# A nanobody against a Flavobacterium DUF3892 protein

The target is a DUF3892 domain-containing protein from Flavobacterium, or possibly one domain of it: MERYYISQVRKDIHGVVTDVMLHFSNSQTLSIIGIKNTAFVIQLINSGNSVYTMIWGYPTWHSGAEVSVVRSADGRSYLRTNRNQNDRDNLDNLFPLQN

The starting nanobody, numbered sequentially rather than by an antibody scheme, is: QVQLVESGGGLVQAGGSLRLSCAASGRTSDILAMGWFRQAPGKEREFVAVVNVIVGSTDYAHSVKGRFTISRDNAKNTVYLQMNSLKPEDTAVYYCAVPTGLGFFSDDAYWGQGTQVTVSS

Predicted complex (target, then binder):
């Protein structure tokens, strides 16, 4: 199954995600793509690609919640995780980008 | 492909300490986690400790929490297992491992050759 994963986020002063650490997975491997801005990720999703959060938990990294594109009242697009059973899987709860 | 080389095993008395090392080489740029497993004679291989390569978070098996510490040297792609307050039950071959994807470490993960730890009473 081919998917993209987000492991870390950077947020602006309003708490809105602006950049992510992006990874790509096929059925055999998981590789680092690098830091990408929100517009890049929105384009991935709008082009039909699956994007999920990637969550650290016992004993290692796990697939988290699906990421979707949401349109705000002012017409801007932003990223949001679809609700699942675990708030820790949410985009807002990922580790900050460390650069 | 990734190669893993363990060192630091040996014979130690109960209550003593050892520090294991695992050096990774080869295609190391995509490593996201590194861990330690152990296998005692007649038992299945069991999880001991893991470190998150991206953010440095760690997790441990309940049997070793508070006694063992995993750490990593980012510059050298080397992971360490500091083992304190050793017990005879800790006697095993200790293996370093790197998973090839998300989820549990599996037999398809990269594994080292193992290093023997023997704890005498």

Every structure and binding outcome here is computed, not measured.

## The leucines of CDR1 and CDR3

Round 1 makes L32R in the binder's CDR1. Leu32 packs against target Leu30 and Ile32, and its backbone hydrogen-bonds to target Trp61. For binding, the change is predicted to be harmful. The variant has no reliable pose, probably because these nonpolar neighbours offer little to compensate a charge.

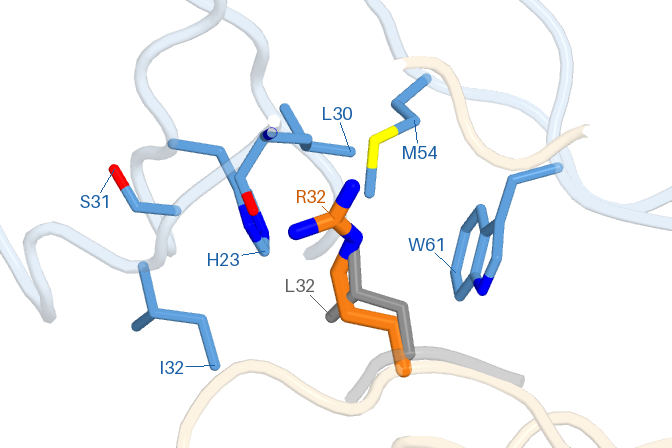
L32R near target Leu30, Ile32 and Trp61, overlaid on the parent's pose, with the old side chain gray, the new one orange and the target blue. Here and below, any dashes link polar atoms that lie close in one sampled model; the text follows the consensus of the predictions, so the two can differ.

Round 2 tries L32F, replacing the same leucine between target Leu30 and Ile32. Predicted binding is impaired, again without a dependable pose. Phenylalanine is hydrophobic too, so the site seems to select for shape as well.

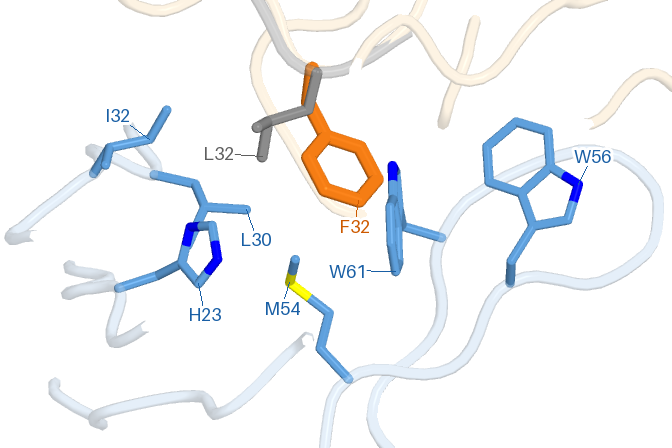
L32F overlaid near target Leu30, Ile32 and Trp61.

Round 3 combines S29G+L102R. Binder Ser29 only grazes target Ile32, whereas Leu102 in CDR3 nestles among target Tyr5, Leu30, Met54, Trp61 and Ser63. All told, the variant is expected to bind more weakly, and its placement is uncertain. A charge in that largely hydrophobic pocket is the likelier cause, though glycine may also loosen CDR1.

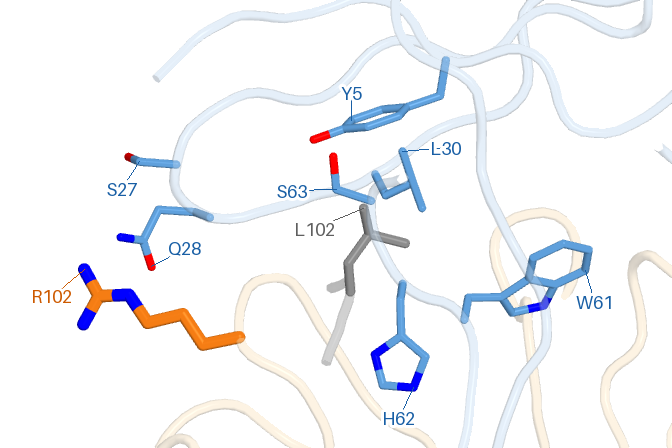
L102R overlaid near target Tyr5, Leu30 and Trp61.

## CDR2 and the target's tryptophans

Round 4 makes N52D, where binder Asn52 lies against target Trp56 and Trp61. Modelled binding probably deteriorates, and no clear pose emerges. Aspartate has nearly the same shape, which suggests a cost from placing negative charge beside the rings or from losing the amide's hydrogen-bond donor.

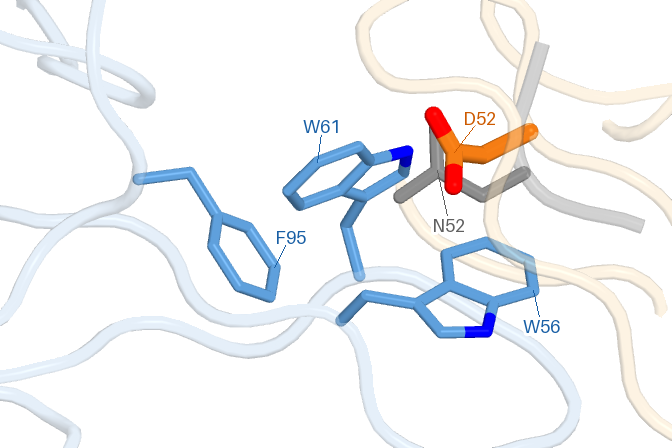
N52D beside target Trp56 and Trp61.

Round 5 pairs N52L+F105M, changing that same asparagine and binder Phe105, which brushes target Thr60. The pair is predicted to harm binding and leaves the pose unresolved. Leucine might seem a natural partner for tryptophans, but here its effect cannot be separated from the methionine's.

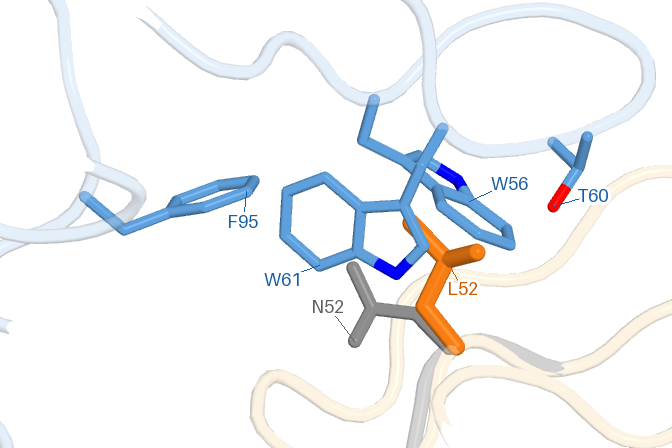
N52L overlaid near target Trp56 and Trp61.

Round 6 tests N52T+D59N+G103D. Besides Asn52, this alters binder Asp59, which hydrogen-bonds to target Trp56 and leans on Tyr58, and binder Gly103, whose backbone pairs with that of target Trp61. Computed binding is impaired, with no trustworthy pose. Because each change disturbs a contact with a tryptophan, any could be responsible.

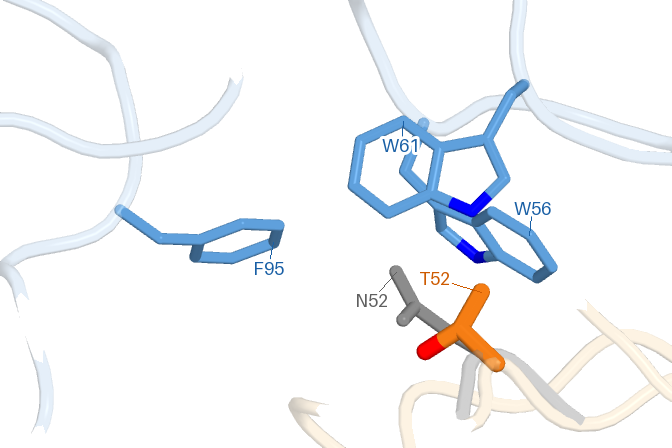
N52T overlaid near target Trp56, Trp61 and Phe95.

Round 7 takes D59N alone, turning the carboxylate that bonds to target Trp56 into an amide. This variant is also predicted to bind more weakly and cannot be placed reliably. An amide may be a poorer acceptor for that bond, and the change could by itself account for the loss in round 6.

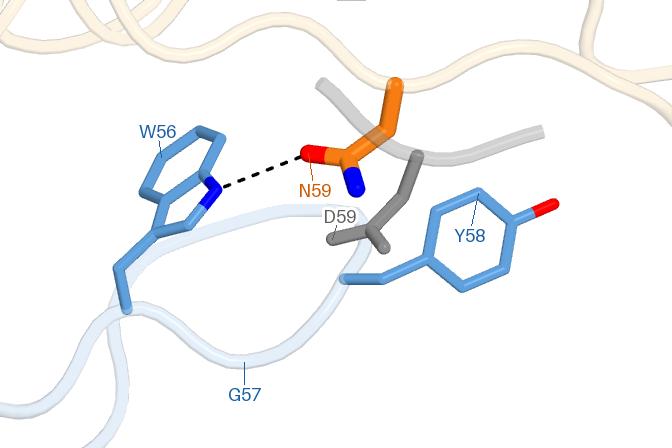
D59N beside target Trp56, Gly57 and Tyr58.

## Around target Trp56, Pro59 and Thr60

Round 8 makes F104Y in CDR3, where binder Phe104 rests on target Pro59. Predicted binding improves, and the variant becomes the parent. Tyr104 only skims target Pro59 and Thr60, so contacts do not explain the gain; a hydroxyl may simply suit a partly exposed position. In this parent, binder Asp59 also sits more loosely.

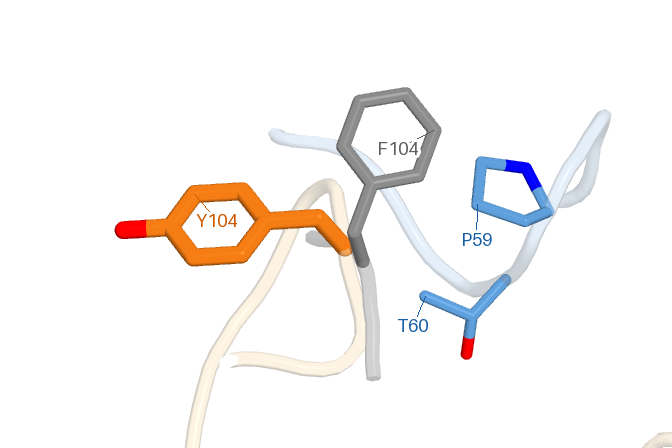
F104Y beside target Pro59 and Thr60.

Round 9 combines L32A+D59Y. Binder Leu32 still packs on target Leu30 and Ile32, while Asp59 now just grazes target Gly57 and Tyr58. For binding, the pair is predicted to be severely harmful, and no credible pose remains. Alanine plausibly leaves a gap where leucine sat, although the bulky tyrosine may contribute.

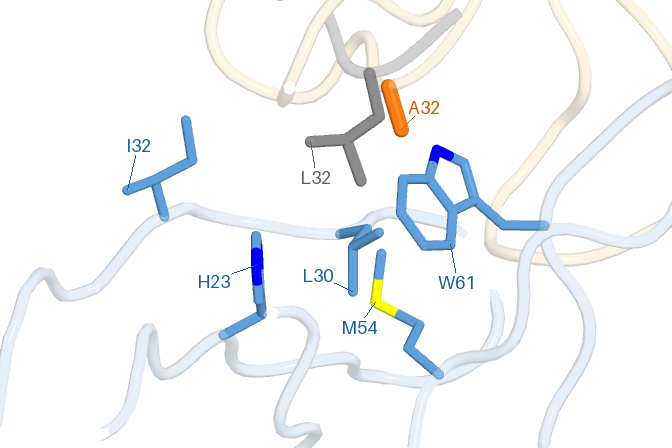
L32A near target Leu30, Ile32 and Trp61.

Round 10 tries S57K, where binder Ser57 lies on target Trp56. Modelled binding is essentially preserved, and the parent stays. Lys57 keeps that contact and reaches target Phe95. The position appears to have room, though the cost of confining a flexible, charged chain may offset the added packing.

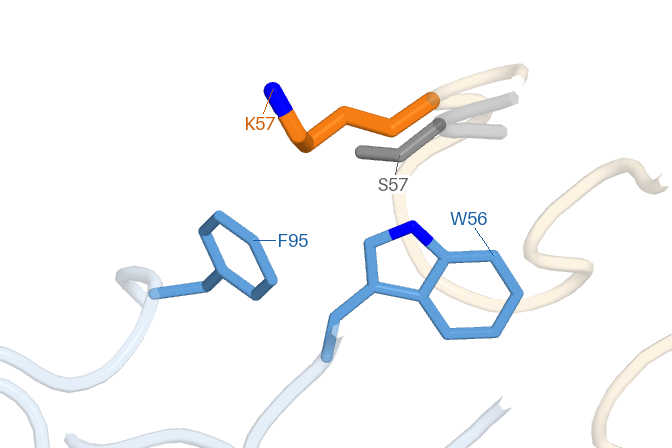
S57K beside target Trp56 and Phe95.

Round 11 makes D108F at a CDR3 position with no steady target contact. All told, the variant is expected to bind more weakly. Phe108 packs on target Thr60, binder Tyr104 and Phe105 meet target His62 and Pro59 respectively, and binder Thr100 forms a backbone bond with target Leu30. However, binder Asp30 loses its hydrogen bond to the backbone of target Ile32, and this rearrangement may cost more than it gains.

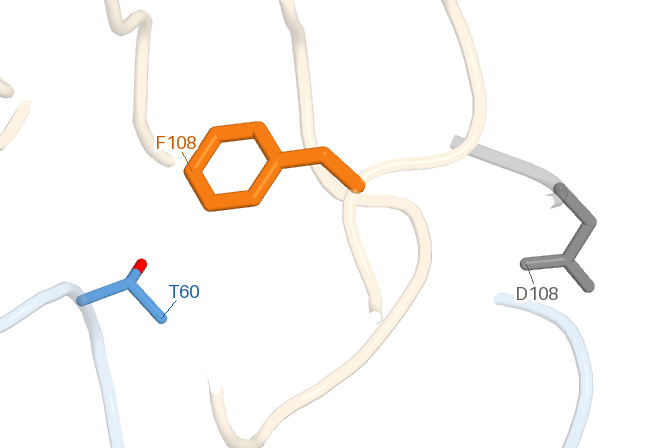
D108F beside target Thr60, with the parent overlaid on the variant's pose.

## The tryptophan surface and its margins

Round 12 tests L32M+A33M+Y104N. Binder Leu32 contacts target Leu30, Ile32 and Trp61, Ala33 sits against target Trp56, and Tyr104 skims target Pro59 and Thr60. Computed binding deteriorates sharply, with no settled pose. The methionines may crowd a close-fitting surface, but the loss of the aromatic ring could matter too.

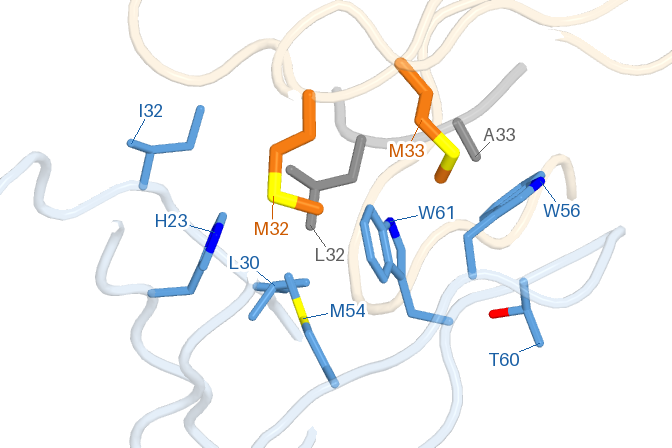
L32M+A33M near target Leu30, Ile32, Trp56 and Trp61.

Round 13 combines V51M+S57A+G103F. Binder Val51 grazes target Trp56, Ser57 packs on it, and Gly103 makes the backbone bond to target Trp61. The set is predicted to harm binding. Met51 and Ala57 keep their predecessors' contacts, and binder Asp59 regains target Tyr58. Phe103 gives up the backbone bond and pushes into the pocket of binder Leu102, which loses target Ser63. Competition for that pocket is a plausible cause, though not an isolated one.

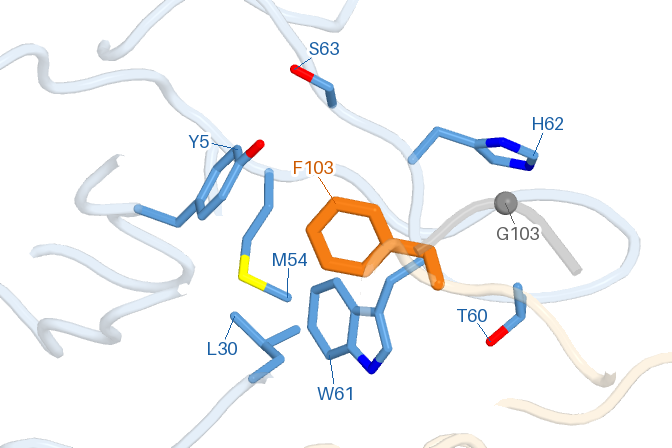
G103F among target Tyr5, Leu30, Met54 and Trp61, with the parent overlaid on the variant's pose.

Round 14 makes I54L+D59L+D107A. Binder Ile54 packs on target Gln8 and Trp61, Asp59 lightly touches target Gly57 and Tyr58, and Asp107 has no lasting contact. Predicted binding is greatly improved, and this becomes the parent. Leu54 retains target Trp61, and Leu59 packs on target Trp56 and Gly57. Binder Val55 gains target Gln98 and binder Phe105 gains target Pro59, while Ala107 stays clear. Nonpolar cover for Trp56 and the removal of negative charge may both help, but the credit belongs to the set.

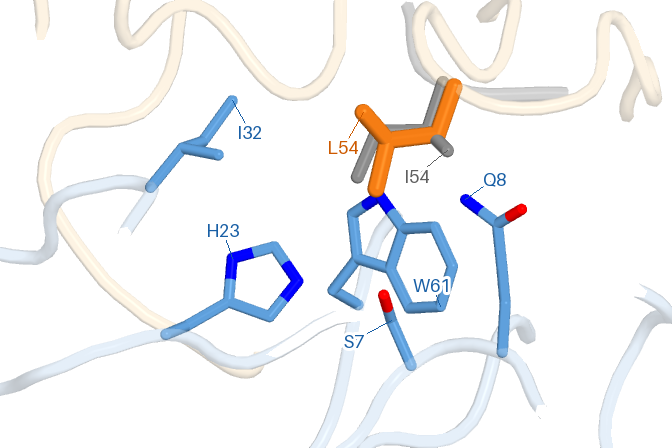
I54L near target Gln8 and Trp61.

Round 15 tries L32R+T58I, replacing the binder's leucine against target Leu30 and Ile32 and a threonine that grazes target Trp56. The variant is expected to bind far more weakly and has no reliable pose. Arg32 was unfavourable alone in round 1, making it the main suspect.

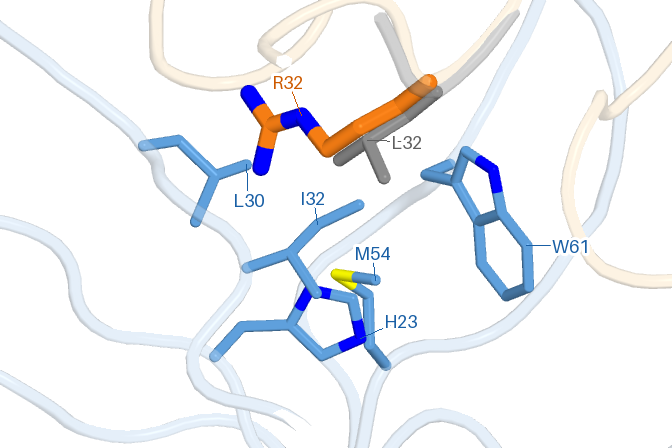
L32R overlaid near target Leu30, Ile32 and Met54.

Round 16 pairs S29T+L54R. Binder Ser29 brushes target Ile32, and Leu54 rests on target Trp61. Modelled binding deteriorates steeply, leaving the pose uncertain. Arginine can stack on tryptophan, but this spot may need a compact nonpolar group; the threonine's share is unknown.

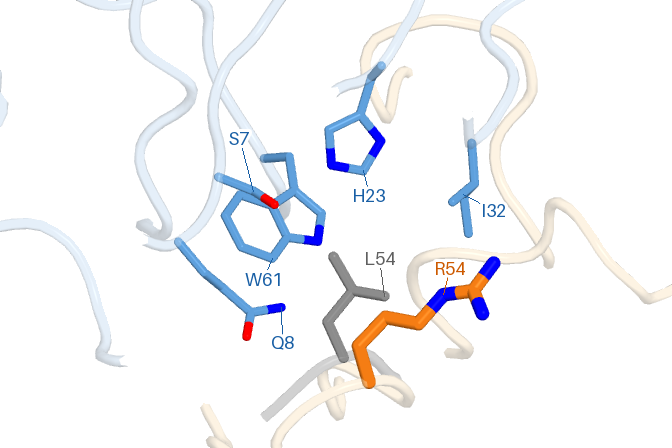
L54R overlaid near target Gln8, Ile32 and Trp61.

Round 17 tests L59D+Y104L. Binder Leu59 covers target Trp56 and Gly57, and Tyr104 skims target Pro59 and Thr60. For binding, the pair is predicted to be very harmful. Asp59 recovers its hydrogen bond to target Trp56 and its contact with Tyr58, and Leu104 packs on target Pro59, but binder Phe105 loses target Pro59 and Thr60. The restored bond apparently cannot make up for the lost packing. Both changes undo parts of earlier gains, so either may be responsible.

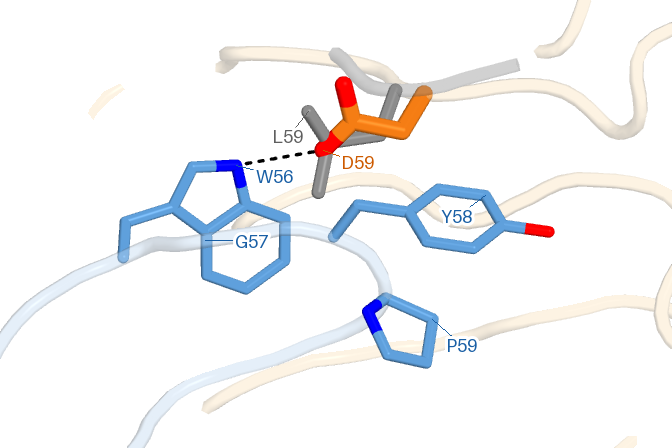
L59D beside target Trp56, Gly57 and Tyr58.

Round 18 combines S29N+S57V. Binder Ser29 grazes target Ile32, and Ser57 lies on target Trp56. Computed binding is improved, and both changes are kept. Asn29 remains peripheral, while Val57 packs on target Trp56 and Phe95. Valine may gain from reaching the same rings as lysine did, without the charge or flexibility, although it is not tested alone.

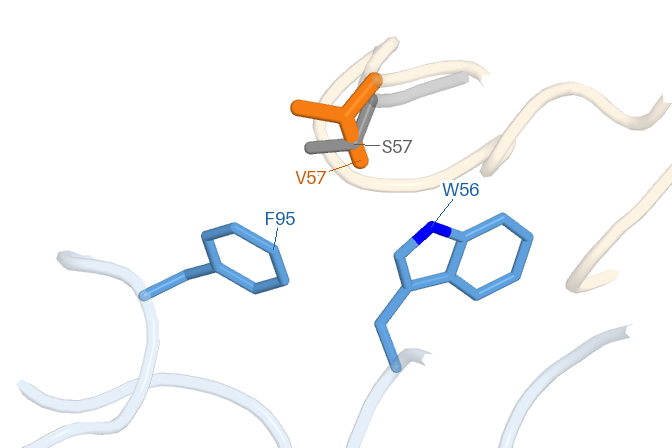
S57V beside target Trp56 and Phe95.

## The interface as a whole

The best design carries S29N+I54L+S57V+D59L+F104Y+D107A. It has a confidently modelled interface and is predicted to bind far better than the starting nanobody.

Its sequence is: QVQLVESGGGLVQAGGSLRLSCAASGRTNDILAMGWFRQAPGKEREFVAVVNVLVGVTLYAHSVKGRFTISRDNAKNTVYLQMNSLKPEDTAVYYCAVPTGLGYFSADAYWGQGTQVTVSS

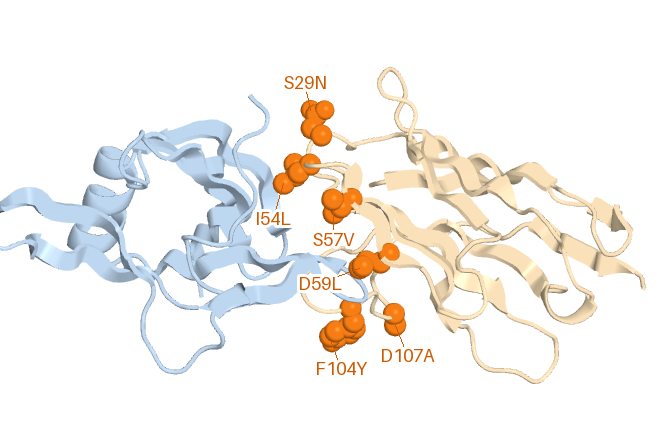
The final complex, with the target pale blue, the binder pale orange and the changed side chains as orange spheres.

The predictions favour a close, mostly nonpolar fit around target Trp56 and Trp61. Binder Leu32 lies against target Leu30 and Ile32, and binder Leu102 fills the pocket lined by target Tyr5, Leu30, Met54 and Trp61. Hydrogen bonds to target Trp61 come from the backbones of binder Leu32 and Gly103, and binder Asp30 bonds to the backbone of target Ile32.

Next to the tryptophans, the favoured binder residues are a small Ala33, a neutral Asn52 and aliphatic side chains at 50, 54, 57 and 59, though the gains at the last three come only in combinations. Binder Phe47 and Phe105 cover target Pro59, and tyrosine is preferred to phenylalanine at binder position 104.

The predictions argue against replacing binder Leu32 or Asn52, putting a ring at 108 and, less certainly, placing arginine at 54 or 102 or any side chain at 103. Above all, they disfavour extra contacts that come at the expense of the existing backbone bonds.